# Shaping a nanobody against a haloacid dehalogenase family hydrolase

The target was a haloacid dehalogenase family hydrolase from Lactobacillaceae, possibly a single domain of the protein. Its binding site combined an exposed strand edge, a largely hydrophobic patch beside a helix, and a tryptophan surrounded by charged residues.

Target sequence: MDLTFDCYGTLLDTRAIRNWFLKISQQNNLDGQAAWHQFESWEDRLMYGEPTLPYLVLLKRNLAYIDMTLKTGTLFSDQLSQLIAAYQALEPWPEVVTTLRQLRLAGNWVILMSNSTPELMTAHLKSLGHQVDQVILPEQTGCYKPEIKFFKYAAQQVSHDHIHVAMGYWWDVIPCRKMGWPVVWINRNGLTAFADNQPTATLPNLTGLPKFIQQFSESN

Starting nanobody: DVQLVESGGGLVQPGGSLRLSCAYSGSTSDIRSIDWYRQAPGKERELVAGIYRIVGLPADSTNYADSVKGRFTISRDSAKNTVYLQMNSLKPEDTAVYYCNAEVRRNRRASNYWGQGTQVTVSS

A model of the two together, with the target as the first chain:
């Protein structure tokens, strides 16, 4: 079966990026959460603006907007290479590599559908124990998730009977519902899905995923 | 299917260098990865380095065992259908038979093809 995965938050523990911003803020006597909240806000504004930016360009501009908004001169802008290194050092959640390996040994094709970029993806694939067969990125689709064009491009790449796996509710579950795709929601944060947009299944992490895939394949 | 031929092994002094070649041929379009393994006498075969192509990325990805990181470099020349292992700063513990392996994925199933191996001996 073809299995499409969200990467950031789902497979890679992105709390390290938040902690990176908190550390710099603390070291410079800034509000502990302010830079992180600005980073999240500017990422969305830059990601869905015109023209569509490559992710590393987006990161560079995000840091510049943080400095402008917080009046920090070039504090964050001067640290682009350190932020890139922090992305490159992202680690998987403890169960991820073992689970991806089990899925591949069972004959599944592991595909990333990620809002990342090729330049970061080399390091991410290494962190994922080289358990990924294919990536689908904005450089191919021309847009970022949750835009439906991303999912329509991915639909041309996957078998009819595929499953999507993601922690992202707005970025992944909602568009999967629009596409009529089976989606397993990796609900690491204990959130409640909207009543009118339920995932196919909900798991707290990837540990139960191989059993779910086996049972789903046998029933369908 | 896929055939692999290793070459470039030999005897070298500690601190020396060798470059291994893995020439691959046959039905090569579905090759996911080419990996170098080694097996010393009385030991299990172990992964040394791998180079693989991920669908959707423009460049090859690489992986190294911790024991060789910084000393060995894997590379691919697609025009020659050859993968190289550049081995620098060789140590006696690098003495082994070196094998290349191709993983091919067809119908979402993996098949592995092995070369016959090439001997590397690090000794004064």
């Amino acid at each position: 079966m073809d299995l499409t995965f969200d990467c950031y938050g789902t497979l890679l523990d992105t709390r390290a990026i938040r902690n990176w911003f908190l550390k710099i803020s603390q070291q410079n006597n800034l509000d502990g959460q302010a830079a992180w909240h600005q980073f999240e806000s500017w990422e969305d504004r830059l990601m869905y603006g015109e023209p569509t930016l490559p992710y590393l360009v987006l990161l560079k501009r995000n840091l510049a907007y943080i400095d402008m908004t917080l009046k920090t001169g070039t504090l964050f802008s001067d640290q682009l290479s350190q932020l890139i290194a922090a992305y490159q050092a992202l680690e998987p959640w403890p169960e991820v590599v073992t689970t991806l390996r089990q899925l591949r040994l069972a004959g599944n094709w592991v595909i990333l559908m990620s809002n990342s970029t090729p330049e970061l993806m080399t390091a991410h694939l290494k962190s994922l124990g080289h358990q990924v067969d294919q990536v689908i990125l904005p450089e191919q689709t021309g847009c970022y998730k949750p835009e439906i064009k991303f999912f329509k491009y991915a639909a041309q790449q996957v078998s009819h009977d595929h499953i999507h796996v993601a922690m992202g509710y707005w970025w992944d579950v909602i568009p999967c519902r629009k596409m009529g795709w089976p989606v397993v929601w990796i609900n690491r944060n204990g959130l409640t899905a909207f009543a009118d947009n339920q995932p196919t299944a909900t798991l707290p992490n990837l540990t139960g995923l191989p059993k779910f895939i086996q049972q789903f394949s046998e029933s369908n | 299917d896929v055939q692999l031929v290793e070459s470039g092994g030999g005897l070298v002094q500690p601190g020396g260098s060798l470059r291994l070649s893995c020439a691959y041929s046959g039905s090569t379009s579905d090759i996911r990865s080419i990996d170098w393994y080694r097996q010393a006498p009385g030991k299990e075969r172990e992964l040394v380095a791998g180079i693989y192509r991920i669908v959707g990325l423009p460049a090859d990805s690489t992986n190294y065992a911790d024991s060789v990181k910084g000393r060995f470099t894997i590379s691919r020349d697609s025009a020659k259908n050859t993968v190289y292992l550049q081995m620098n700063s060789l140590k006696p513990e690098d003495t082994a038979v070196y094998y290349c392996n191709a993983e091919v994925r067809r119908n979402r199933r993996a098949s592995n093809y092995w070369g016959q191996g090439t001997q590397v001996t690090v000794s004064s």

Residues are numbered sequentially along each chain, without an antibody numbering scheme. All structures and outcomes here were computed, with each design judged at its predicted interface, and none was measured.

In the starting binder, CDR2 laid I54 and L57 on the hydrophobic patch, while V55 paired its backbone with the target's D133 and V135. CDR3 supplied salt bridges through E103, R105 and R108. Each mutant was built from and compared with the best design so far, called the reference.

## The strand edge and its neighbors

I54N+V55S+R105W was far less likely to bind, by the model, and was discarded. No reliable pose emerged. Two hydrophobic CDR2 side chains had become polar, and binder position 105 could no longer form its salt bridge with the target's D133. Any of these changes could have been responsible.

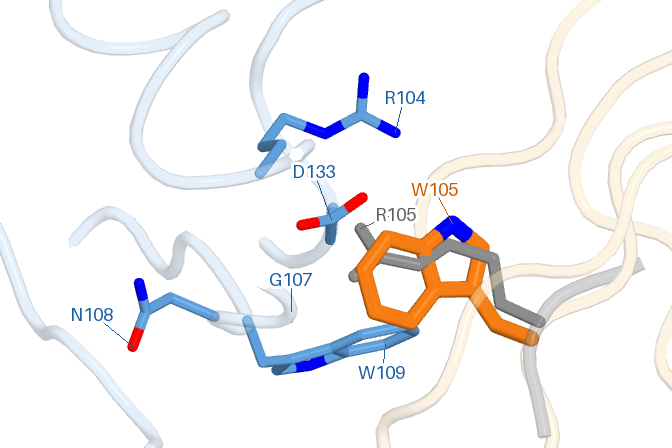
R105W near target residues R104, N108, W109 and D133, with the old side chain in gray, the new one in orange and the target's residues in blue. The close-ups each come from a single predicted structure, whose polar contacts are dashed; the description keeps to bonds found in a majority of the models.

R105H alone was predicted to destabilize the complex, so the starting design remained the reference. Besides pairing with the target's D133, the arginine had rested against W109 and hydrogen-bonded to the N108 backbone. The mutant could not be placed with confidence, perhaps because a shorter, mostly neutral histidine anchored this CDR3 less well.

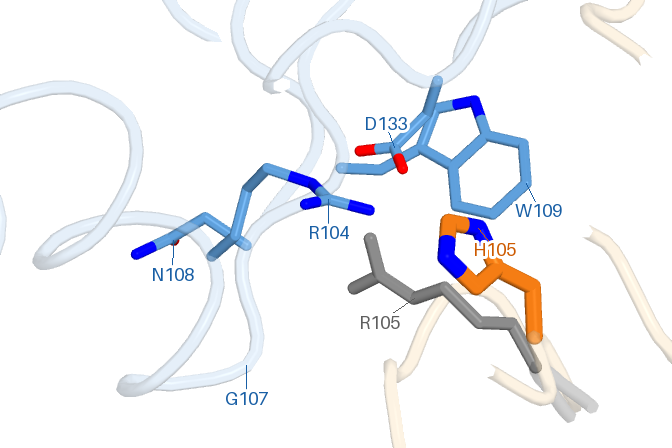
R105H with target residues R104, N108, W109 and D133.

I54F was predicted to stabilize the complex greatly and became the reference. Isoleucine had touched the target's L125, Q134 and V135, whereas phenylalanine kept L125 and reached H130 and V132. The binder's S61 also gained a hydrogen bond to H130, as its N63 lost contact there. The larger, flat ring probably fitted the space between helix and strand better.

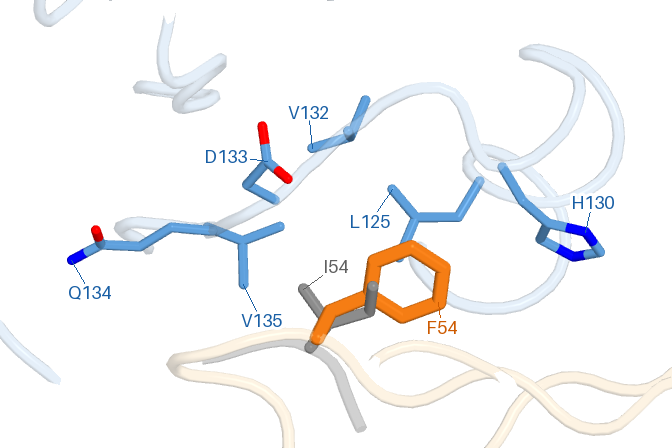
I54F among target residues L125, H130, V132, Q134 and V135.

R32H, in CDR1, made binding much less likely in the model and was dropped. Arginine had only grazed the target's W109, and histidine merely brushed R104, H130 and V132, which explains little. Losses appeared elsewhere: the binder's V55 gave up its backbone bond to D133, and its R108 left the target's G107 and N108.

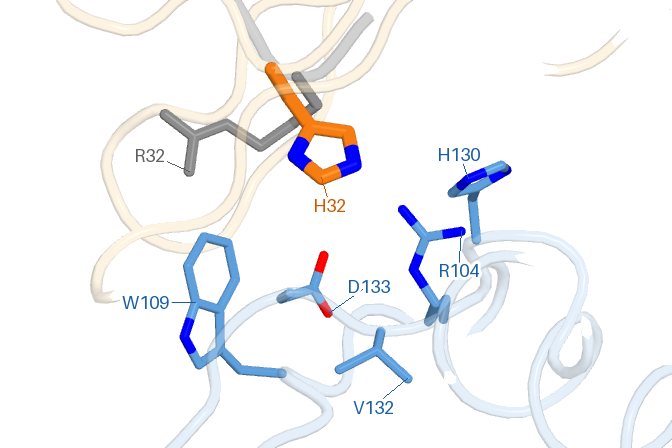
R32H near target residues R104, W109, H130 and V132.

R105H, now alongside F54, was predicted to destabilize the complex sharply and was not kept. Histidine lay against the target's W109 and D133, without arginine's salt bridge or its hydrogen bonds to the R104 and N108 backbones. The binder shifted, bringing its E103 near the similarly charged D133 and breaking both backbone bonds of its V55. New contacts from the binder's R108 apparently could not compensate.

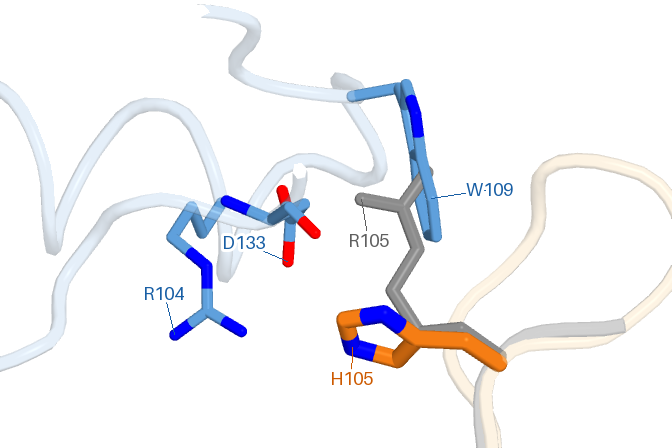
R105H with target residues R104, W109 and D133, the old binder superimposed on the new pose.

## The hydrophobic patch

L57F was more likely to bind, by the model, and joined F54 in the reference. Leucine had covered the target's P118, M121 and V135; phenylalanine retained these and added T122, L125 and L137. Nearby, the binder's V55 reached the target's W109, and the binder's G56 backbone bonded to Q140. This broad surface seemed to have room for more hydrophobic bulk than leucine supplied.

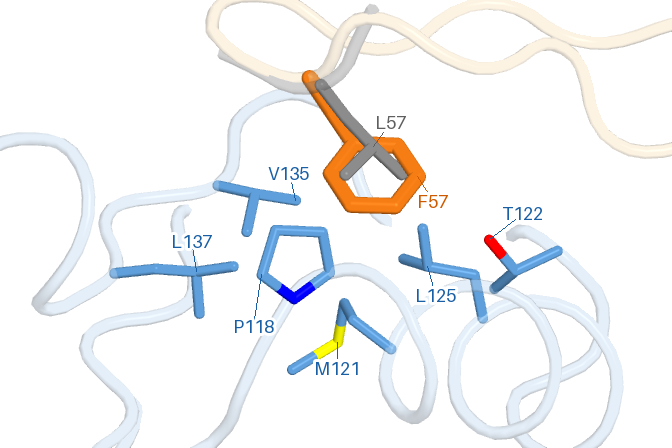
L57F with target residues P118, M121, T122, L125, V135 and L137.

R105H, on this reference with both phenylalanines, was far less likely to bind in the model and was set aside. Histidine kept contact with the target's W109 and hydrogen-bonded to D133, but the salt bridge and the bond to the N108 backbone disappeared. The binder's R108 also let go of the target's M1 and S159. Fuller CDR2 packing did not appear to make those CDR3 contacts dispensable.

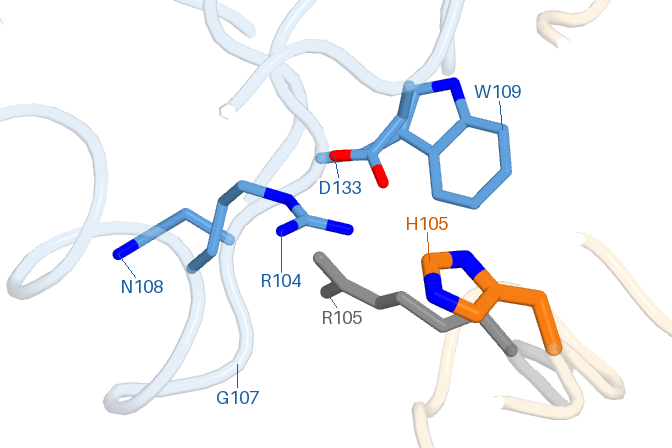
R105H beside target residues R104, N108, W109 and D133.

F54I, a return to the original residue, was predicted to destabilize the complex strongly, so F54 stayed. Isoleucine touched the target's L125 and Q134 but missed H130 and V132. The neighboring binder residues V55, G56 and F57 lost their respective contacts with W109, Q140 and L137, suggesting that the ring at 54 helped seat the whole loop.

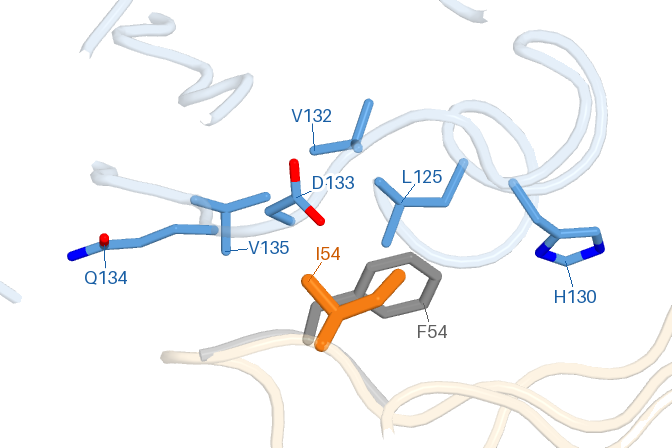
F54I among target residues L125, H130, V132 and Q134.

## The charged rim and the surface around H130

R105H+A110I was predicted to stabilize the complex, and both replacements were carried forward. Histidine again traded the salt bridge for a hydrogen bond to the target's D133. Where alanine had made no lasting contact, isoleucine leaned on the target's R104 and L105, and the binder's E103 gained a salt bridge to R101. Since R105H alone had fared badly on the same reference, A110I accounted for the rescue, plausibly by giving CDR3 a hydrophobic foothold on the helix. It was not tested with arginine at 105.

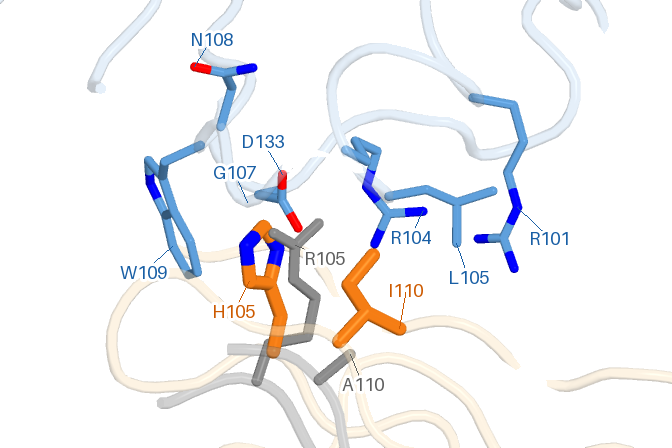
R105H+A110I with target residues R101, R104, L105, W109 and D133.

R32H, on the updated reference, left predicted stability about the same and was not adopted. Arginine had only skimmed the target, while histidine touched H130 and hydrogen-bonded to the H130 and V132 backbones. Those bonds brought no clear benefit, possibly because polar groups must give up water to form them. Still, a previously damaging replacement was now tolerated.

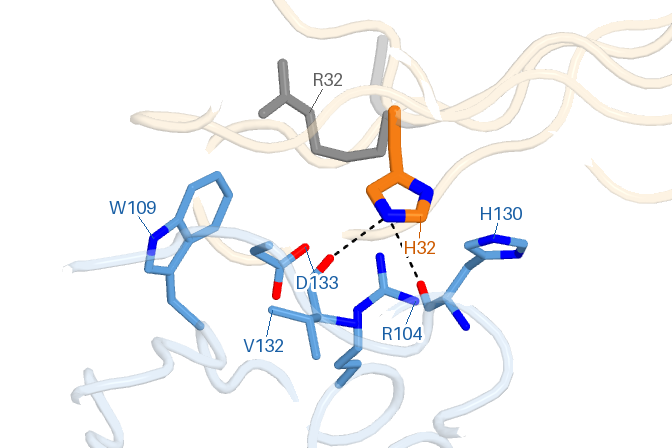
R32H with target residues R104, W109, H130, V132 and D133.

R109Y was about as likely to bind as the reference, by the model, and was not retained. Arginine had made only glancing contact with the target's G107, and tyrosine found no consistent partner. This binder position seemed to lie outside the working interface.

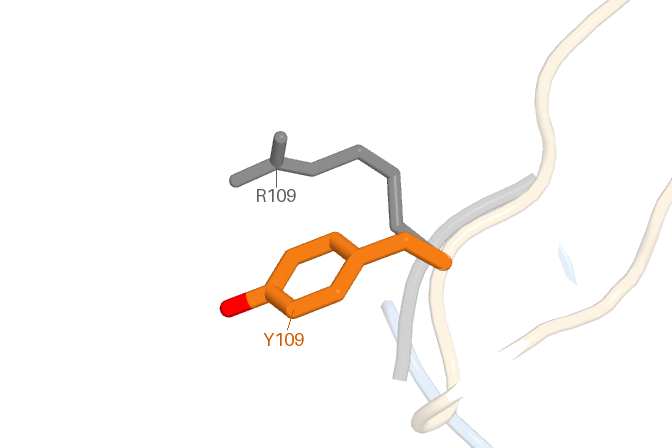
R109Y, with no target residue near enough to be drawn.

R32E was predicted to destabilize the complex severely and was rejected. With no dependable pose, its contacts could not be read. The arginine had sat near the target's D133, so a negative charge there may have been repelled by that aspartate or by nearby backbone oxygens.

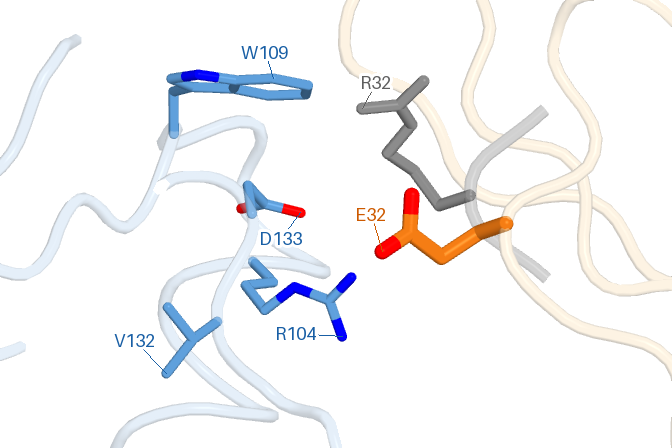
R32E near target residues R104, W109, V132 and D133.

Y52H+F54N+V55L made binding far less likely in the model, leaving the reference unchanged. Tyrosine had rested on the target's H130, phenylalanine on L125, H130 and V132, and valine on W109 and Q134. The mutant had no trustworthy pose. Losing the ring at 54 was a plausible cause, given F54I, but the three replacements were not separated.

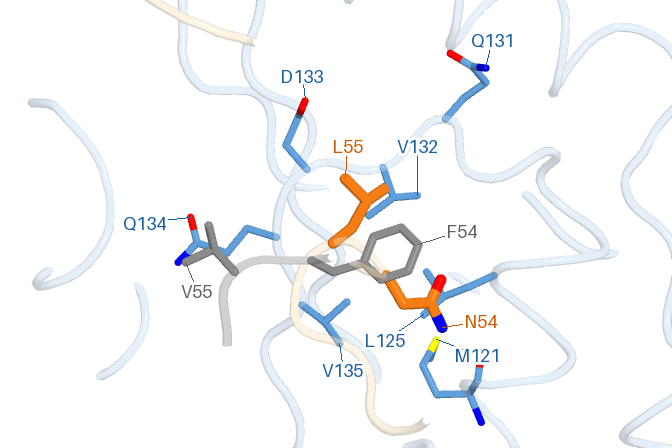
V55L and F54N near target residues L125, V132, D133, Q134 and V135, with the mutant superimposed on the earlier design's pose.

## The surface beside the target's N terminus

R32H+R108Y+R109L was predicted to stabilize the complex and became the reference. The binder's R108 had by then been touching only the target's G107. Tyrosine spread across M1, D2, G107, N108 and W109 and hydrogen-bonded to D2. The binder's H32 again bonded to the H130 and V132 backbones, its L109 had no regular partner, and its H105 gained contact with R104 and a bond to the N108 backbone. R108Y was the likeliest contributor, since R32H alone had been neutral on this reference, but no mutant isolated it.

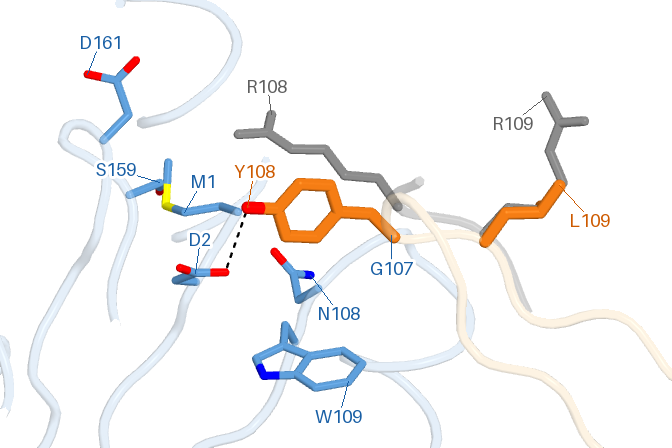
R108Y and R109L with target residues M1, D2, G107, N108 and W109.

## The whole interface

The best design carried R32H+I54F+L57F+R105H+R108Y+R109L+A110I. By the model, it was far more likely to bind than the starting nanobody, and its interface was confidently predicted.

Final nanobody: DVQLVESGGGLVQPGGSLRLSCAYSGSTSDIHSIDWYRQAPGKERELVAGIYRFVGFPADSTNYADSVKGRFTISRDSAKNTVYLQMNSLKPEDTAVYYCNAEVHRNYLISNYWGQGTQVTVSS

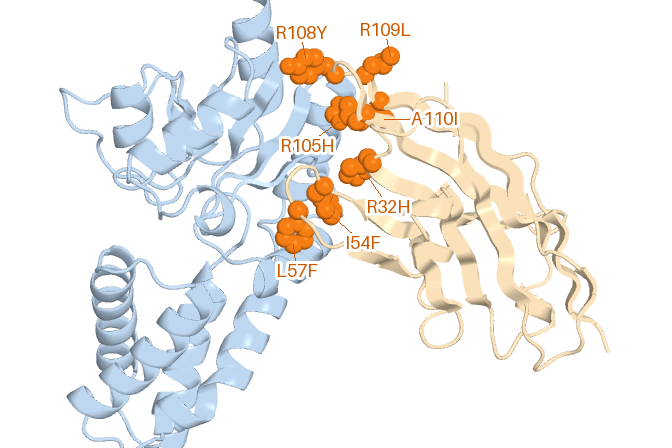
The final complex, with the target in pale blue, the binder in pale orange and the side chains that differ from the start as orange spheres.

The predictions favor aromatic rings at binder positions 54 and 57, covering the hydrophobic patch around the target's L125. Between them, the binder's V55 should keep its backbone paired with the target strand. In CDR3, they favor a hydrophobic side chain at 110, with E103 retained opposite the target's R101 and R104. Tyrosine at binder position 108 appears to suit the surface beside the target's N terminus, though that evidence came from a combined mutant, while binder position 109 seems permissive.

The predictions argue against shrinking binder residue 54, placing glutamate at 32 and, less conclusively, making CDR2 more polar. Histidine at 32 or 105 needs a suitable setting: both were costly in earlier designs and were tolerated only in those carrying F54, F57 and I110 together.